# Side-chain swaps in a minibinder against a Bacillota transcriptional regulatory protein

The target is the C-terminal region of a transcriptional regulatory protein from Bacillota.

Target sequence: MKSNLGIKIDYDSHSVYIDGISIDLTPKEFELLYYFVENEGKILSREQILNRVWGYEYLGSPRTVDTHIYRLRIKLGNKADYINAVWGLGYKFEIKK

Starting minibinder sequence: MSVYERAVKELRDLLKNNKLLSPKYREIINEAISLVKKRKLTVKLARALLDAAADEVEKAYEAGSSSVKEALDVRDEMMEILIKVVKHSQ

All structures and binding outcomes here are computed predictions, not laboratory measurements.

## Trial 1: V68W

The starting design is the first parent. Its Val68, in helix 4, rests against target Ile74 and is swapped for tryptophan. The variant underperforms the parent by a wide margin in silico. No reliable binding pose emerges, probably because the indole ring is too bulky for a space that suits valine.

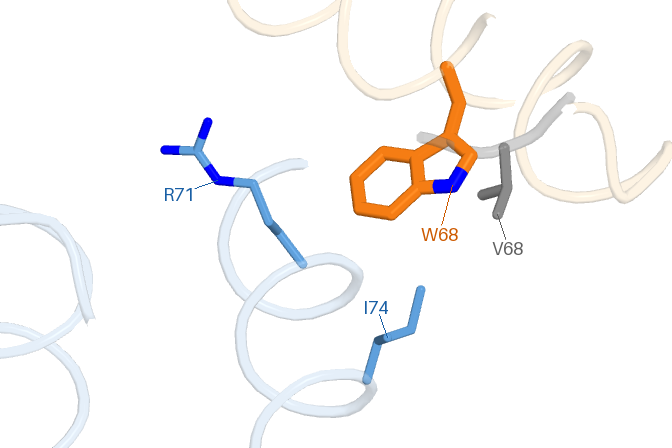
V68W, with the old side chain in gray, the new one in orange, and target Arg71 and Ile74 in blue. In every panel, a dashed line is a polar contact in that particular model; the text goes by what most predictions agree on, which may be fewer bonds.

## Trial 2: I28V

Binder Ile28, in helix 2, has no lasting contact with the target and is shortened to valine. In silico, the variant outperforms the parent and replaces it. Val28 also stays off the interface, but binder Glu58 gains a hydrogen bond to target Tyr70. The smaller side chain may act indirectly, by changing how the helices settle.

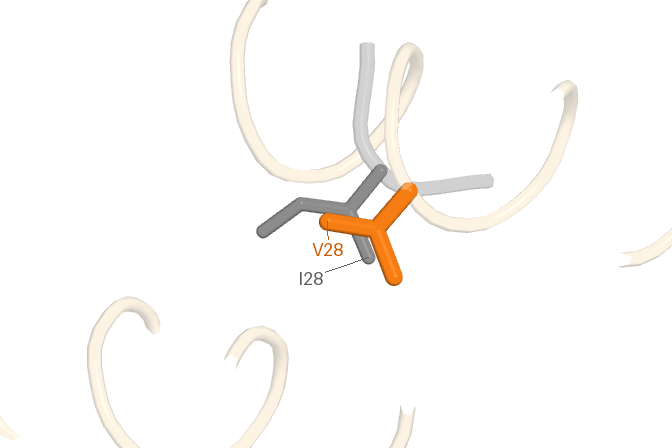
I28V, with no target residue close enough to show.

## Trial 3: A54V/D76A

Binder Ala54 in helix 3, which lies against target Arg63, becomes valine. Binder Asp76 in helix 4, which forms a salt bridge with target Arg71, becomes alanine. Together the swaps greatly underperform the parent in silico, and the binder cannot be placed with confidence. Crowding by valine or the loss of the charge pair could each be responsible.

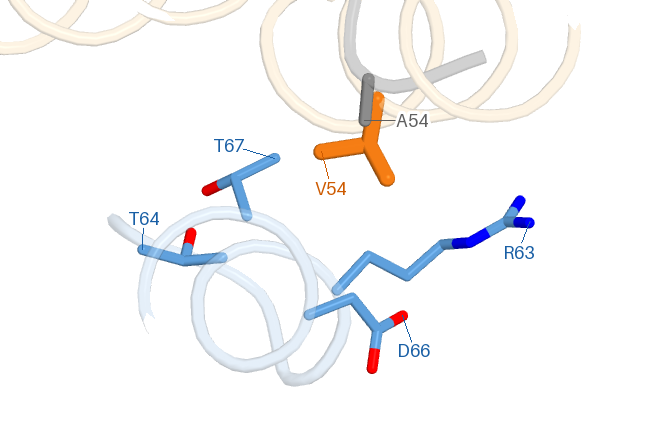
A54V beside target Arg63, Thr64, Asp66 and Thr67.

## Trial 4: R47K/E58A

In binder helix 3, Arg47 becomes lysine and Glu58 becomes alanine. The arginine hydrogen-bonds to the backbone of target Leu59, while the glutamate pairs with target Arg63 and both touches and hydrogen-bonds to target Tyr70. This variant underperforms heavily in silico, leaving the pose uncertain. Lysine offers fewer hydrogen-bonding geometries than arginine, and alanine has no charge, but their effects cannot be separated here.

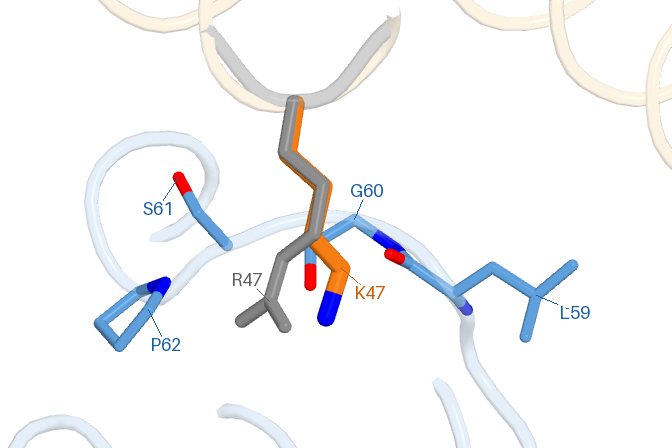
R47K, overlaid on the earlier design's pose, near target Leu59, Gly60, Ser61 and Pro62.

## Trial 5: L20G/M78L

Leu20 in a binder loop becomes glycine, and Met78 in binder helix 4 becomes leucine. Neither old residue consistently touches the target. The pair outperforms the parent in silico, so both swaps are carried forward with I28V. The new residues make no sustained target contact either, leaving the gain unexplained and neither swap with individual credit.

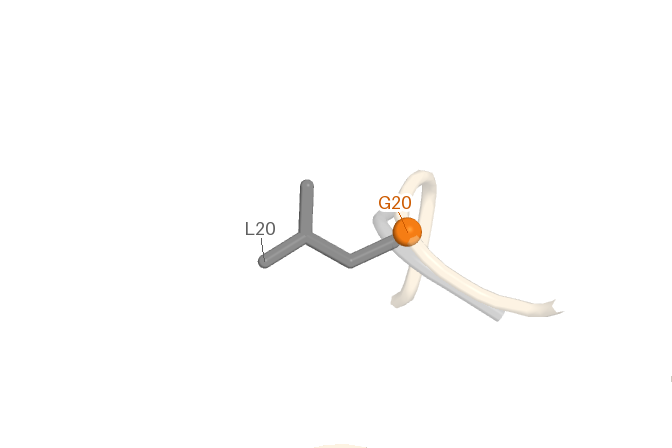
L20G, with no target residue near enough to draw.

## Trial 6: R47L

In the current parent, binder Arg47 hydrogen-bonds to the target backbone at Leu59 and Gly60 and lies against target Gly60 and Ser61. With leucine in its place, the design strongly underperforms in silico. No dependable pose is found. A likely reason is that a hydrocarbon side chain cannot hydrogen-bond to the exposed backbone of this target loop.

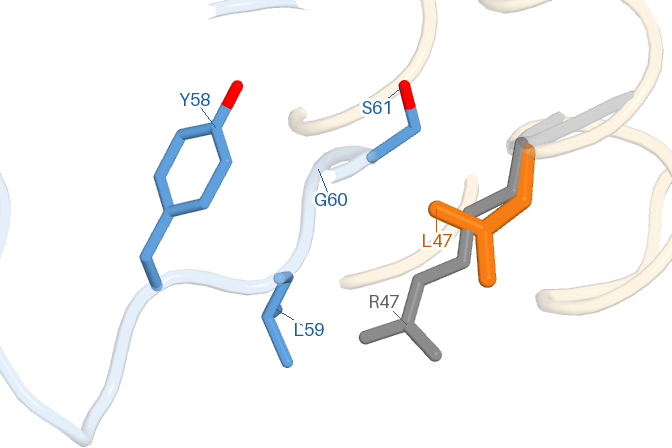
R47L, superimposed on the earlier design's pose, beside target Tyr58, Leu59, Gly60 and Ser61.

## Trial 7: R47Q

The same loop-contacting binder Arg47 is swapped for glutamine. The variant performs about level with the parent in silico, and arginine stays. Gln47 keeps only the hydrogen bond to the backbone of target Leu59. This suggests that a fairly long hydrogen-bond donor can serve here without a positive charge.

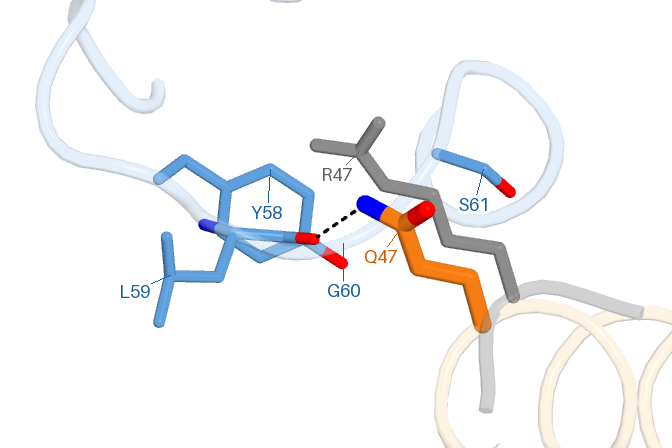
R47Q next to target Tyr58, Leu59, Gly60 and Ser61.

## Trial 8: D51E

Binder Asp51, in helix 3, hydrogen-bonds to target Ser61 and is lengthened to glutamate. In silico, the swap underperforms by a large margin. Glu51 loses the hydrogen bond and only grazes target Ser61, Pro62 and Arg63. Since the charge is unchanged, the extra methylene probably carries the carboxylate out of bonding position.

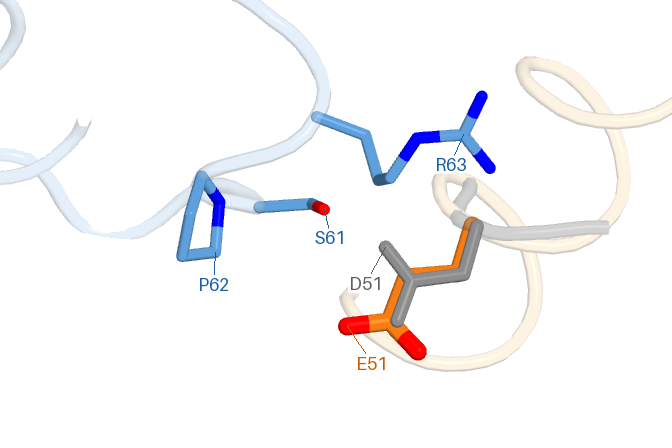
D51E with target Ser61, Pro62 and Arg63.

## Trial 9: R47S/D51H

Serine replaces binder Arg47, which bonds to the backbone of target Leu59 and Gly60, and histidine replaces binder Asp51, the partner of target Ser61. The resulting design severely underperforms in silico and has no well-defined placement. Serine may be too short to reach the loop and histidine a poor stand-in for a small carboxylate, though neither is tested alone.

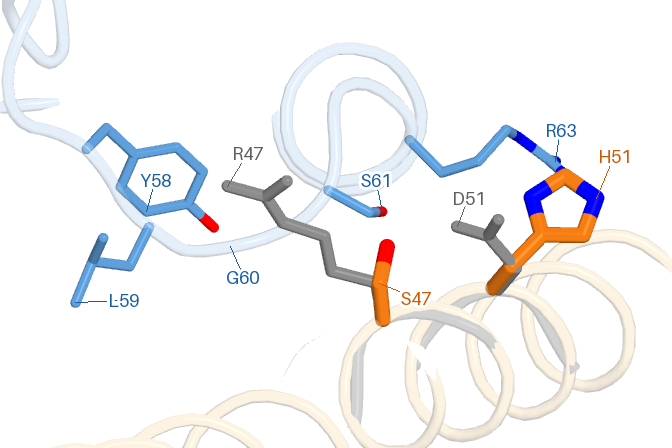
R47S/D51H, laid onto the earlier design's pose, with target Tyr58, Leu59, Gly60, Ser61 and Arg63.

## Trial 10: R75Y

Binder Arg75, in helix 4, hydrogen-bonds to target Thr64 and leans on target Thr67. Swapping it for tyrosine gives a design that far outperforms the parent in silico and becomes the new parent.

Tyr75 hydrogen-bonds to both the side chain and the backbone of target Thr64 and lies against both threonines. Elsewhere, binder Leu50 now meets target Ser61, and binder Ile83 meets target Gly60. The rigid ring plausibly covers the threonines' nonpolar surfaces while its hydroxyl satisfies nearby polar groups. Removing a positive charge opposite an arginine-rich target helix may also help.

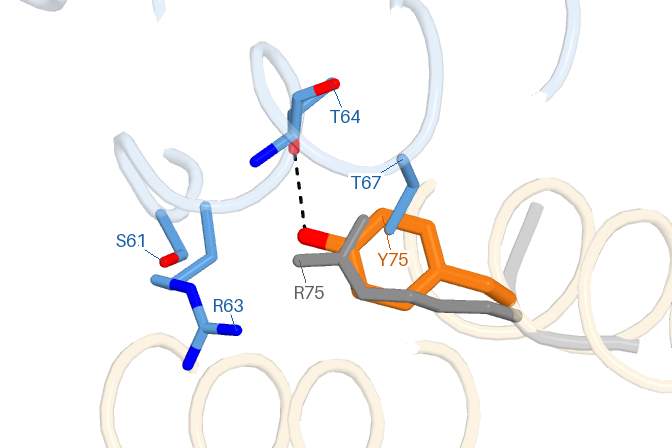
R75Y among target Ser61, Arg63, Thr64 and Thr67.

## Trial 11: Y75I/I83T

In binder helix 4, Tyr75, which engages target Thr64 and Thr67, becomes isoleucine, and Ile83, which touches target Tyr58 and Gly60, becomes threonine. The combination sharply underperforms in silico.

Binder Ile75 merely brushes target Thr67, and binder Thr83 hardly reaches target Leu59. Binder Arg47 shifts its backbone bonding from target Leu59 and Gly60 to target Tyr58, and both it and binder Ala46 settle against target Leu59. These new contacts apparently cannot make up for the lost packing, to which both swaps may contribute.

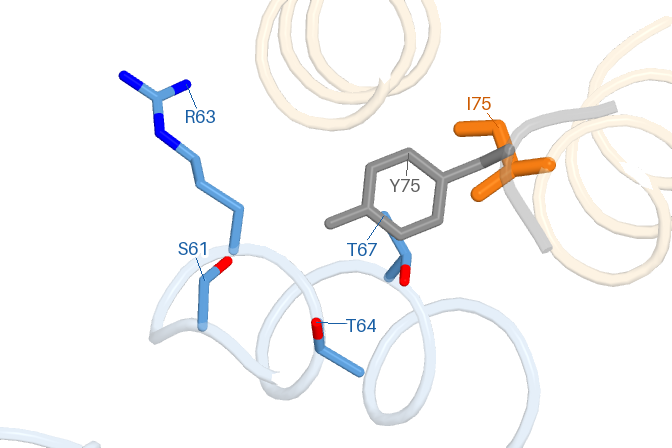
Y75I facing target Ser61, Arg63, Thr64 and Thr67.

## Trial 12: D51R/V57N

Binder Asp51, hydrogen-bonded to target Ser61, becomes arginine. Further along helix 3, binder Val57, nestled against target Thr67 and Tyr70, becomes asparagine. In silico this design greatly underperforms the parent, and no convincing pose appears. The new arginine could repel target Arg63, or the asparagine could be too polar for its packing site.

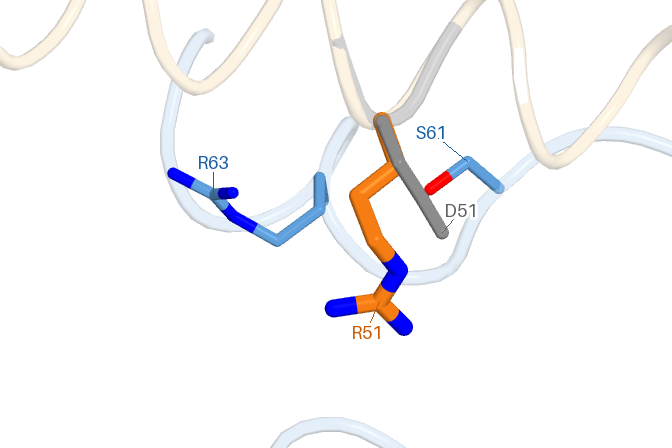
D51R, placed on the earlier design's pose, near target Ser61 and Arg63.

## Trial 13: V57T

Binder Val57, in contact with target Thr67 and Tyr70, is swapped for the similarly shaped threonine. The variant roughly matches the parent in silico, and valine is retained. Thr57 still touches target Thr67 but no longer Tyr70. A small branched shape seems sufficient, even with a hydroxyl replacing a methyl group.

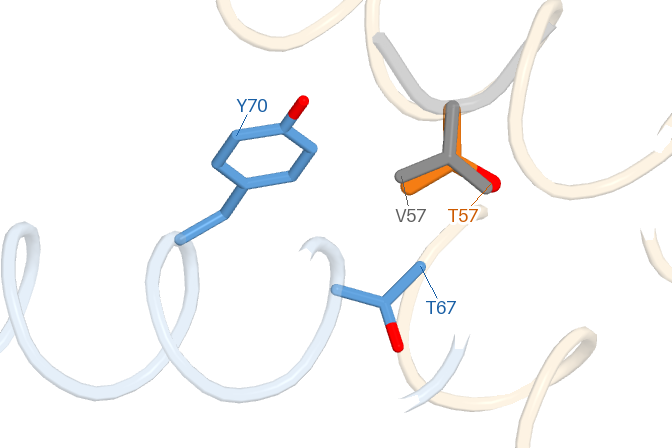
V57T beside target Thr67 and Tyr70.

## Trial 14: R47N

Binder Arg47, which bonds to the backbone of target Leu59 and Gly60 and rests on the glycine, becomes asparagine. The swap underperforms in silico. Asn47 bonds to the backbone of target Leu59 and Ser61 and still touches target Gly60, but binder Leu50 loses its contact with target Ser61. Being shorter than arginine or glutamine, asparagine may reach the loop only at a cost to neighbouring packing.

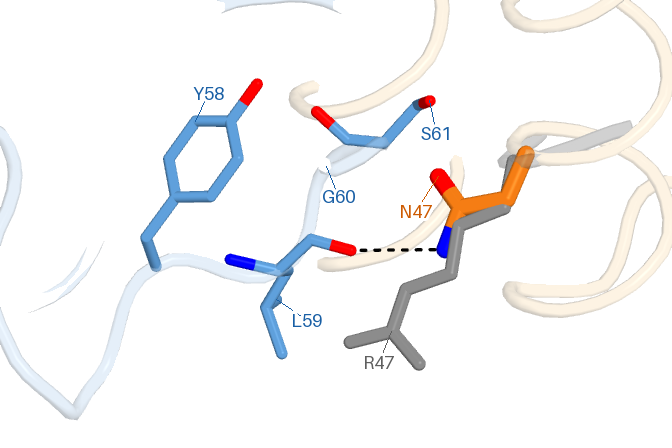
R47N alongside target Tyr58, Leu59, Gly60 and Ser61.

## Trial 15: R47N/Y75R

Asparagine again replaces binder Arg47 at the target loop, while binder Tyr75, the partner of target Thr64 and Thr67, reverts to arginine. Here the variant underperforms by a wide margin in silico.

Binder Asn47 bonds to the backbone of target Leu59 and Ser61. Binder Arg75 touches both threonines and bonds to the side chain of target Thr64, but not to its backbone. Binder Asp51 gains contact with target Arg63, while binder Leu50 and Ile83 lose target Ser61 and Gly60, respectively. The drop exceeds that of R47N alone, which points to a separate cost of removing the tyrosine.

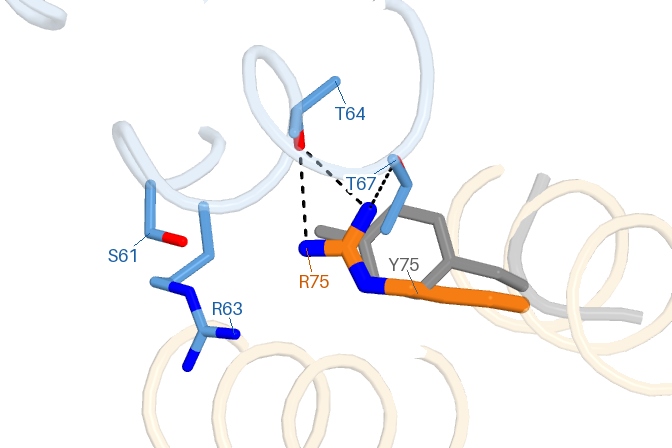
Y75R with target Ser61, Arg63, Thr64 and Thr67.

## Trial 16: Y75L

Leucine replaces binder Tyr75, which hydrogen-bonds to target Thr64 and covers both it and target Thr67. In silico, the design heavily underperforms the parent, and its pose is unresolved. Hydrophobicity alone appears insufficient, although this swap cannot distinguish the value of the ring from that of the hydroxyl.

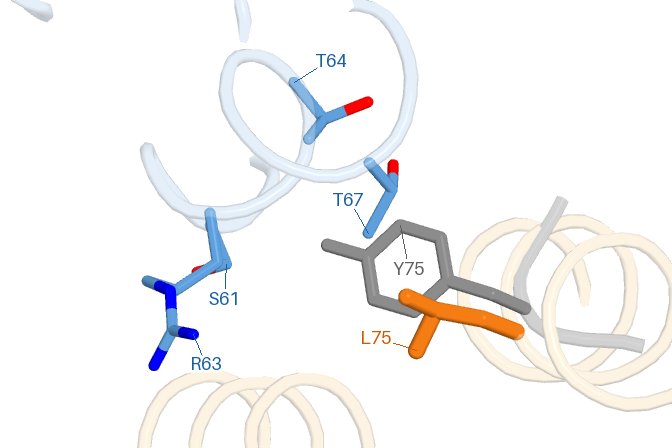
Y75L near target Ser61, Arg63, Thr64 and Thr67.

## Trial 17: D51P

Binder Asp51, the hydrogen-bond partner of target Ser61, becomes proline. This variant strongly underperforms in silico. Pro51 touches target Ser61 and Arg63 without that bond. Binder Arg47 and Ile83 stop packing against target Gly60, and binder Glu58 loses its hydrogen bond to target Tyr70. Besides removing the carboxylate, proline may distort helix 3, which would account for the more distant losses.

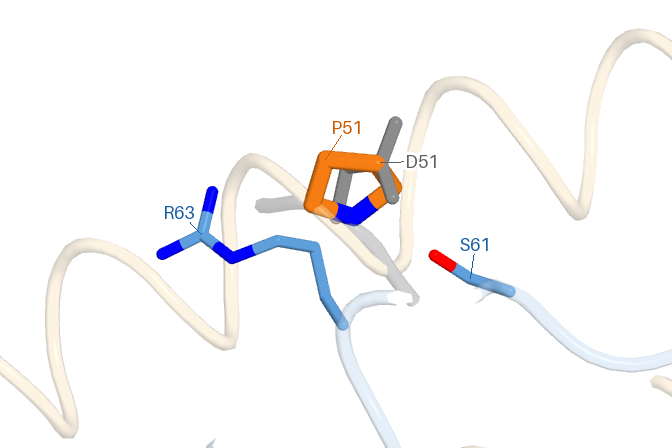
D51P next to target Ser61 and Arg63.

## Final design: L20G/I28V/R75Y/M78L

The best design overall is the one from trial 10. It far outperforms the starting design in silico, and its interface is predicted with confidence.

Final sequence: MSVYERAVKELRDLLKNNKGLSPKYREVINEAISLVKKRKLTVKLARALLDAAADEVEKAYEAGSSSVKEALDVYDELMEILIKVVKHSQ

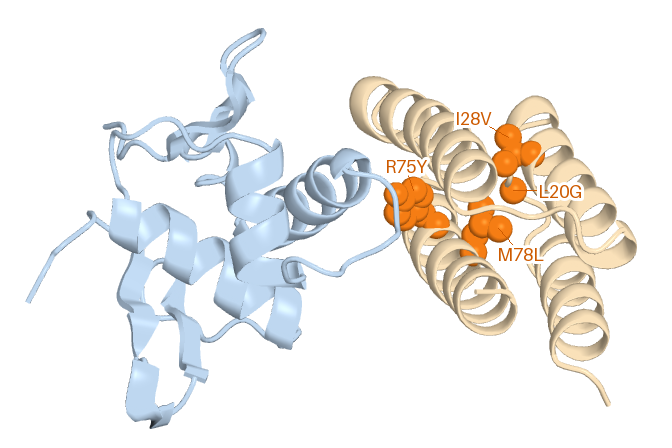
The final complex, with the target in pale blue, the binder in pale orange, and side chains that differ from the start as orange spheres.

## What the target wants from a binder

The predictions favor an interface carried by binder helices 3 and 4, with tyrosine at position 75 to pack and hydrogen-bond at the target's Thr64 and Thr67 patch. At the target loop, they favor aspartate at binder position 51 to bond with target Ser61, and a long hydrogen-bond donor, arginine or glutamine, at position 47 to reach the backbone.

In the modelled complex, acidic side chains meet the target's arginines: binder Asp55 and Glu58 pair with target Arg63, and binder Asp73 and Asp76 with target Arg71. None of these acids is tested alone. Binder Ala54, Val57, Tyr61, Val68 and Leu72 pack along the target helix, with threonine tolerated at 57, while binder Leu50, Met79, Ile83 and Lys87 cover the loop. Away from the interface, the predictions also favor I28V and the L20G/M78L pair.

The predictions disfavor tryptophan at binder position 68, leucine or arginine at 75, glutamate or proline at 51, and leucine or, less severely, asparagine at 47.